Interviewer: The target is glutamine--fructose-6-phosphate aminotransferase [isomerizing], from Pseudomonadota: MCGIVGIYLKTKRYEKHLGKFLSGMLDGMATRGPDSAGFAIYTKENKNKFKYSICLNQLTDNEFKKKISKFLKKISLKTFSDHVVMETDEKPKKVLEILDSKIKEVSLVGYGKSINIFKQTGNPRDVVRNFKLSSFSGTHAIGHTRMATESAITTQGSHPYSTSEDECLVHNGSLSNHNNIRRSLKKEGQKFNSENDTEVAAGYISNQISKGESLEKTLKNSLKDLDGFYTFIAGTKDGFALLRDEIACKPAVVAETKDYVAVASEFQCMSHLPNVNTAKIFEPKPGIVYHW

The starting design is an 88-residue minibinder: MSEEIKESIQELLFVFLEHKEGNKEDWDEIEAVLKRLYDVFEGLDDEDKEELLEDLREIYEVVEERDFKEFEKAVLKFVKDFKKWIRQ

Predicted complex (target, then binder):
Amino acid sequence: MCGIVGIYLKTKRYEKHLGKFLSGMLDGMATRGPDSAGFAIYTKENKNKFKYSICLNQLTDNEFKKKISKFLKKISLKTFSDHVVMETDEKPKKVLEILDSKIKEVSLVGYGKSINIFKQTGNPRDVVRNFKLSSFSGTHAIGHTRMATESAITTQGSHPYSTSEDECLVHNGSLSNHNNIRRSLKKEGQKFNSENDTEVAAGYISNQISKGESLEKTLKNSLKDLDGFYTFIAGTKDGFALLRDEIACKPAVVAETKDYVAVASEFQCMSHLPNVNTAKIFEPKPGIVYHW
Amino acid sequence: MSEEIKESIQELLFVFLEHKEGNKEDWDEIEAVLKRLYDVFEGLDDEDKEELLEDLREIYEVVEERDFKEFEKAVLKFVKDFKKWIRQ
């Protein structure tokens, strides 16, 4: 089983607690996905700098620092377990080219002005502790937990997937036309680093947004363009959106208060949230896009 | 669409995802779910149900072979045809 979670804060007074809220939600999902967890956190942006969430794989942070310093001079690095978050005022095109062609030992997990993405194999309780999720402040976040199949779970096979600046997607379900969609997006210049169908859905969303579509309209279009069955939570710097396909086979619950919106596969993952007893609680309708 | 049809489809997809995710290798449970779903569709008074019934029979044959790759293809074909059916 897999689990999805999301939280959007409507008030600045809760922003210091975003990471604690998401940690509790992911901890509540551990039984549905005990073998990996991942999450994206949208923090206050610095308009002059971009952040790059990078999985070090087999490098140490010191080894990465030595390699990247040959190409970039004014960088800030923060280490979180086997990831670093690198900040720089360099243009993304230059940074992405360096990471893609010069330092192939690491993997870019995502980038943007406000997004931080972390994902790791292991029990979700351990993963959230390893990345110090509880200490993050921000406006909104999404997360995913995953259960092993017959093969080993890897960081590259975990959610969220990010295919453009400040964008990410988590998904429960299965796509059936993802190979055709991947081929079409590659022809438009999009790069893919996994065989996962969720990365293809993320790329589809990034492609539509790059052409000027809103996130809401993009998810509406996906009902016709993406075959299969699915529940999506997609994030941008402005918020997130939720969609279940017409069959809606995976559970989802929304709890909305005046101060936040929380989404989870099961309500018990939200029971720790402040004043949740006052929330409007509903099951998202099939085929309807919800956005905040 | 009736709640019985919706619930039967969701039961199939729940079992499919549990199997795909490696939690269970219970082909007998899959067969039982398929039989219940087939009975629901067979009982419909709808001229267009035969394509869906054919898809379900193909899934059942693949389950007897215990071939997960073919099972996945057959279920997703049924899902596509089912979505066409409910959109009419």

How does it sit?

Designer: The structures and binding outcomes here all come from prediction, and none is measured. The binder mainly uses helices 1 and 4. On helix 1, Ile9, Leu13, Phe16 and Leu17 cover a hydrophobic patch around target Phe229 and Ile247. Helix 4 adds Leu76, Val79 and Phe82, while its Lys80, Lys83 and Arg87 form salt bridges to an acidic group of target residues, Asp227, Asp245 and Glu246.

Interviewer: Is L76H bad news for binding?

Designer: No, it is predicted to be very good news, and it becomes the incumbent, the best design so far. Leu76 rests against target Ser176 and Phe229. Histidine keeps both contacts, reaches target Leu175 and hydrogen-bonds to Ser174. A ring with polar nitrogens probably suits this border between serines and an aromatic side chain.

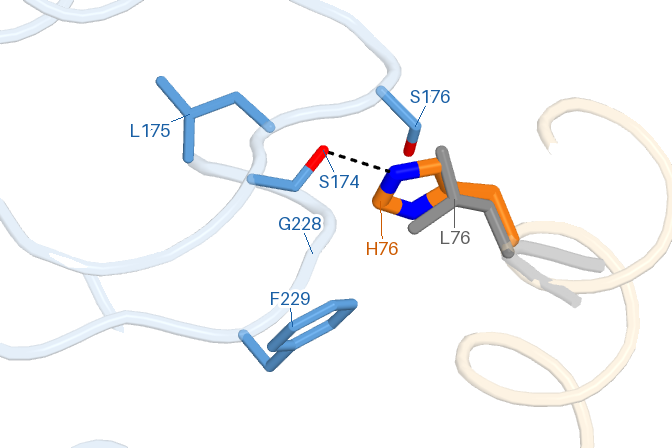
L76H beside target Ser174, Leu175, Ser176 and Phe229, with the old side chain gray, the new one orange and target residues blue. Throughout, dashed lines are the polar contacts of just the one model drawn; the text counts only contacts that most of the models share.

Interviewer: Is I9Q+R87D worth synthesizing for tighter binding?

Designer: No, it is expected to bind far worse. Gln9 only grazes target Ile247, where isoleucine packed. Asp87 loses arginine's salt bridge to target Glu246 and its hydrogen bond to the Leu223 backbone, and binder Lys80 loses its salt bridge too. Either edit could be responsible.

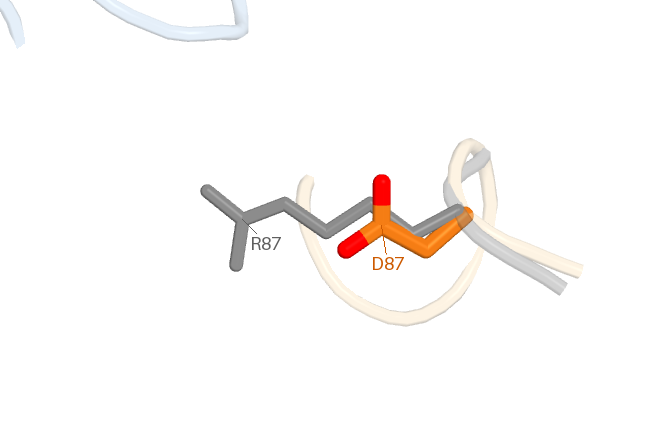
R87D, with the old binder laid onto the new pose.

Interviewer: What is the net effect of Q10R?

Designer: Essentially none is predicted, so the incumbent stays. On helix 1, arginine keeps glutamine's hydrogen bonds to the backbone of target Ile247 and Ala248. It also lies against target Cys249, but approaches the positively charged Arg244, which may offset any benefit.

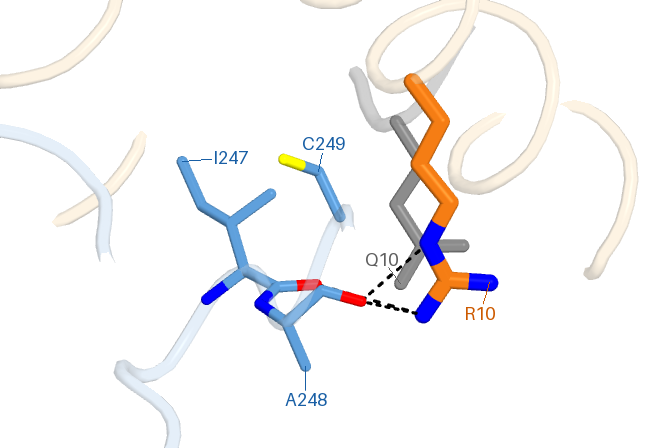
Q10R beside target Ile247, Ala248 and Cys249.

Interviewer: How does K6L+Q10R change binding?

Designer: It boosts predicted binding, and both edits enter the incumbent. Lys6 on helix 1 has no stable contact, whereas leucine brushes target Glu246 and Ile247. Arg10 retains the backbone hydrogen bonds. Since Q10R alone is neutral, Leu6 seems to make the difference, at least alongside Arg10, perhaps by extending the hydrophobic face.

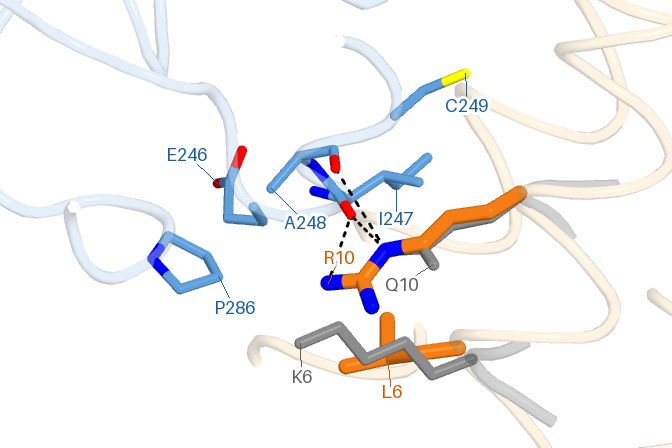
K6L+Q10R beside target Glu246, Ile247, Ala248 and Cys249.

Interviewer: Does L13M+R87L enhance binding?

Designer: No, it sharply reduces predicted binding. Met13 keeps target Phe229 and Cys249 but loses Ile247. Leu87 gives up the links to target Glu246 and Leu223, which a nonpolar side chain cannot make. Both steps that remove Arg87 fare badly, though neither isolates it.

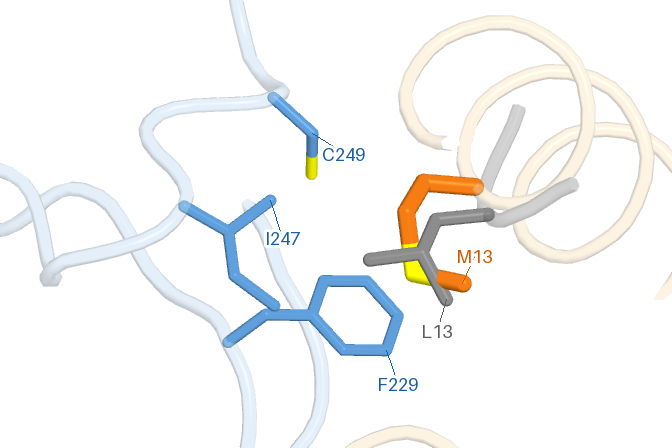
L13M beside target Phe229, Ile247 and Cys249.

Interviewer: Would I9T disrupt binding?

Designer: No, modelled binding improves, and the edit is carried forward. The smaller threonine sits against target Ile247 as isoleucine does, and binder Val79 regains a contact with target Gly228. Those small differences do not clearly explain the gain.

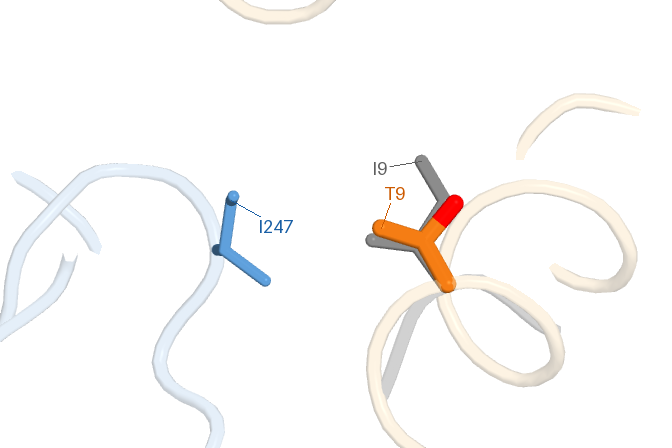
I9T beside target Ile247.

Interviewer: Is F82R bad news?

Designer: Yes, predicted binding weakens. Phe82 on helix 4 leans on target Ile247, which arginine hardly reaches, and binder Val79 loses target Gly228. A charged group is probably a poor replacement for a ring covering a hydrophobic side chain.

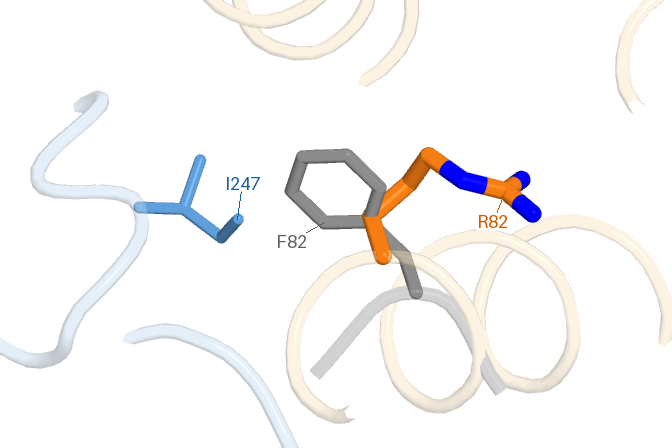
F82R beside target Ile247.

Interviewer: Would L17I be worth making?

Designer: No, it is predicted to bind worse. Leu17 spans target Gly173, Phe229 and Lys250, while isoleucine keeps only Phe229. The two are equally large, so shape is the likely cause: isoleucine branches closer to the backbone and fills the space differently.

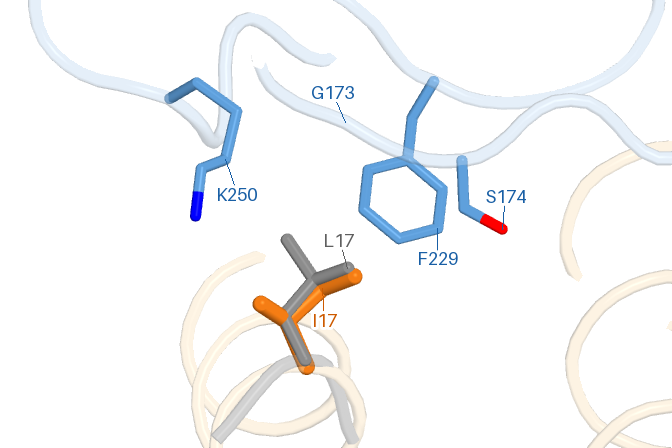
L17I beside target Gly173, Phe229 and Lys250.

Interviewer: What does L13K do on balance?

Designer: It gives a large computed loss. Leu13 nestles among target Phe229, Ile247 and Cys249. With lysine, the binder cannot be placed reliably, so there are no new contacts to interpret. Burying a charge in that nonpolar patch is plausibly costly.

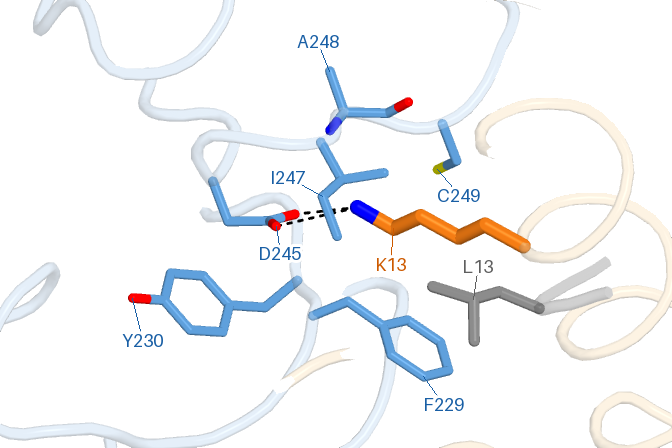
L13K with target Phe229, Ile247 and Cys249.

Interviewer: Briefly, how does V79R change binding?

Designer: It severely erodes predicted binding. Val79 lies against target Gly228 and Phe229, and the arginine variant yields no trustworthy arrangement of the complex. My inference is that helix 4 passes too close there to accommodate a long, charged side chain.

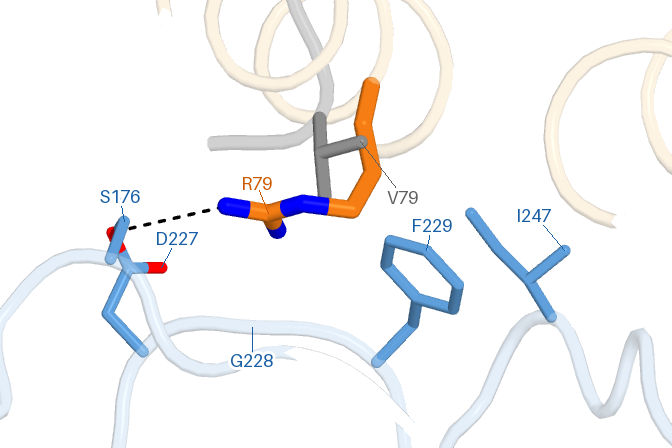
V79R with target Asp227, Gly228 and Phe229.

Interviewer: Does L6Y strengthen binding?

Designer: No, computed binding is about the same, and Leu6 stays. In the incumbent it packs against target Ile247, while tyrosine just skims Glu246. Losing that packing costs little, so it may not be what explains the earlier gain from replacing Lys6.

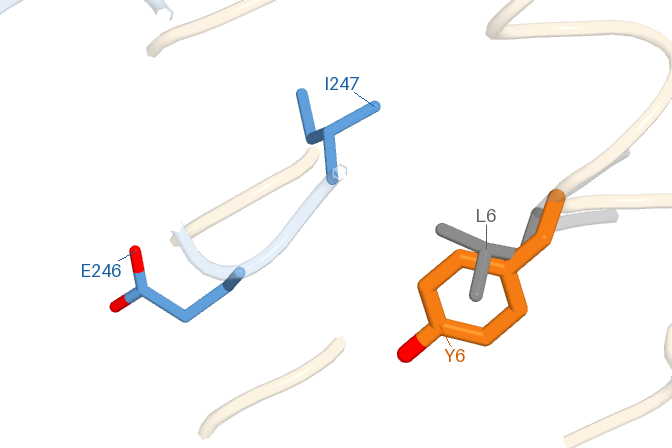
L6Y beside target Glu246 and Ile247.

Interviewer: Would K83T disrupt binding?

Designer: Yes, it is predicted to weaken it. Lys83 forms salt bridges with target Asp245 and Glu246, hydrogen-bonds to the Gly228 backbone and lies along Ile247. Threonine makes only glancing contact with Glu246 and Ile247, apparently lacking both the reach and the charge for this site.

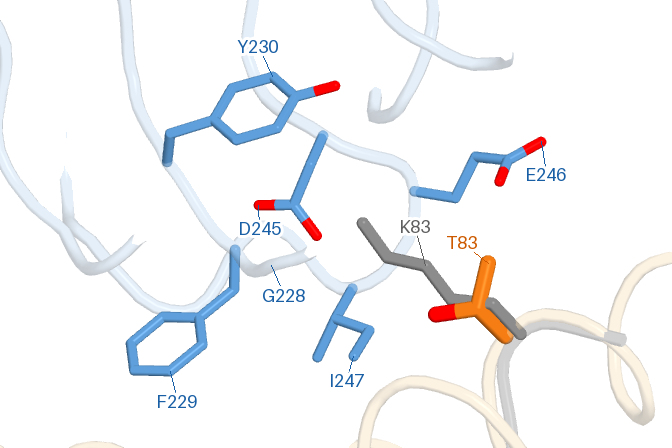
K83T beside target Gly228, Asp245, Glu246 and Ile247.

Interviewer: Is F14N+H76Y bad news for the binder?

Designer: Neither good nor bad in the prediction, so the incumbent stands. On helix 1, Asn14 trades phenylalanine's contact with target Met1 for a hydrogen bond to Lys250. Tyr76 still bonds to target Ser174 and touches Ser176, but both it and binder Val79 lose target Phe229. The edits could each be neutral, or they could cancel.

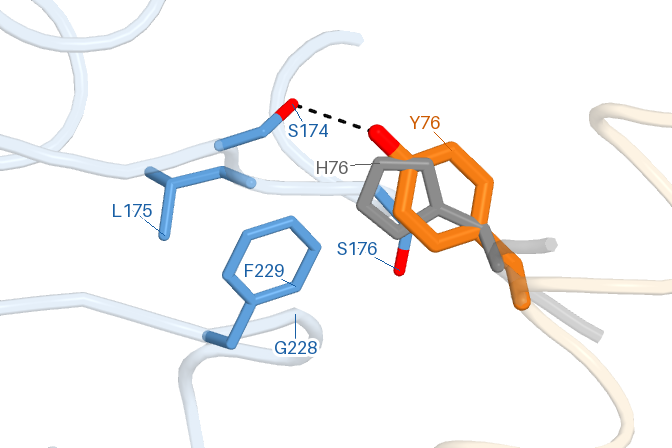
H76Y beside target Ser174, Ser176 and Phe229.

Interviewer: Is K20Y+H76Q worth synthesizing?

Designer: No, its expected binding is far worse. Lys20 on helix 1 hydrogen-bonds to target Ser174, whereas tyrosine finds no lasting partner. Gln76 keeps histidine's main contacts and adds a bond to the Ser174 backbone. That casts suspicion on losing Lys20, but this step cannot separate the edits.

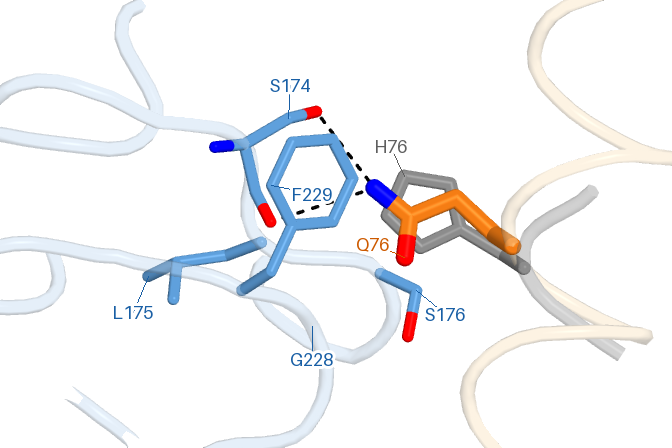
H76Q beside target Ser174, Ser176 and Phe229.

Interviewer: What is the net effect of F14N alone?

Designer: A predicted gain, and it joins the incumbent. In place of phenylalanine's packing against target Met1, Asn14 hydrogen-bonds to target Lys250 and the Cys249 backbone. A small amide seems well matched to these polar groups. This also suggests that H76Y cancels the benefit when the two come together.

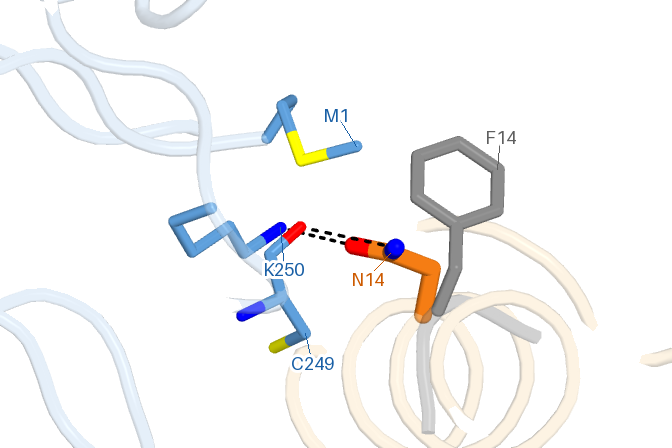
F14N beside target Met1, Cys249 and Lys250.

Interviewer: How does E21D change binding?

Designer: It leaves modelled binding much as it is, and is not kept. Glu21, on helix 1, makes a backbone-to-backbone hydrogen bond with target Thr149. Aspartate instead lightly touches target Cys2, Arg146, Met147 and Ala148, suggesting that this particular bond contributes little.

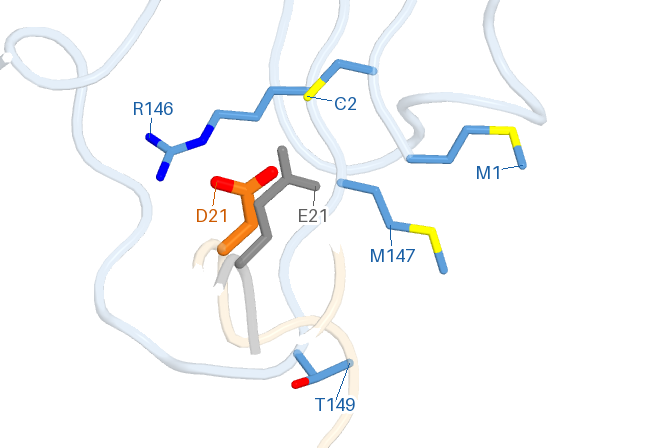
E21D beside target Cys2, Arg146, Met147 and Thr149.

Interviewer: Does L13E+E21P enhance binding?

Designer: No, predicted binding falls steeply, and the binder shifts. Glu13 leaves leucine's hydrophobic patch for a salt bridge with target Arg32 and contact with Pro251. Pro21 loses the bond to target Thr149, and binder Asn14 loses its bond to target Lys250, which now pairs with binder Glu18. A charge at the centre or a proline straining the helix could each do harm.

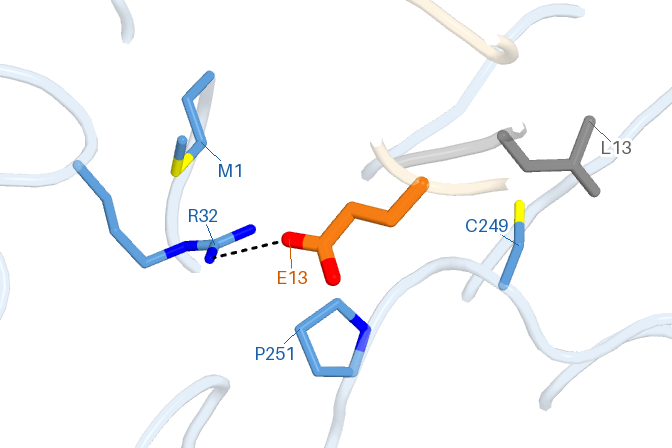
L13E with target Arg32, Cys249 and Pro251, the old binder laid onto the new pose.

Interviewer: Which design is best overall?

Designer: The one carrying K6L+I9T+Q10R+F14N+L76H: MSEEILESTRELLNVFLEHKEGNKEDWDEIEAVLKRLYDVFEGLDDEDKEELLEDLREIYEVVEERDFKEFEKAVHKFVKDFKKWIRQ

It is predicted to bind far better than the start, with a confidently modelled interface.

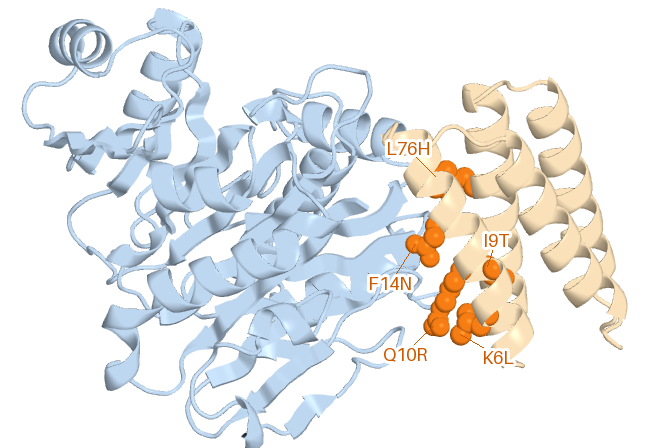
The whole final complex, with the target pale blue, the binder pale orange and side chains that differ from the start as orange spheres.

Interviewer: What does this target want from a binder?

Designer: The predictions favor a closely fitted nonpolar centre over target Phe229 and Ile247, supplied by binder Leu13, Phe16, Leu17, Val79 and Phe82, with leucine at 6 and threonine at 9 nearby. Around it they favor hydrogen bonding, from binder His76 and Lys20 to target Ser174, and from binder Asn14 to target Cys249 and Lys250. At binder position 10, glutamine or arginine can engage the target backbone. Long, positive side chains on helix 4 suit the target's acidic residues, with the clearest evidence for Lys83.

They disfavor positive charge at binder positions 13, 79 and 82, isoleucine at 17 and a short, neutral residue at 83. Replacing Lys20 or Arg87 also looks risky, although that evidence comes only from paired edits.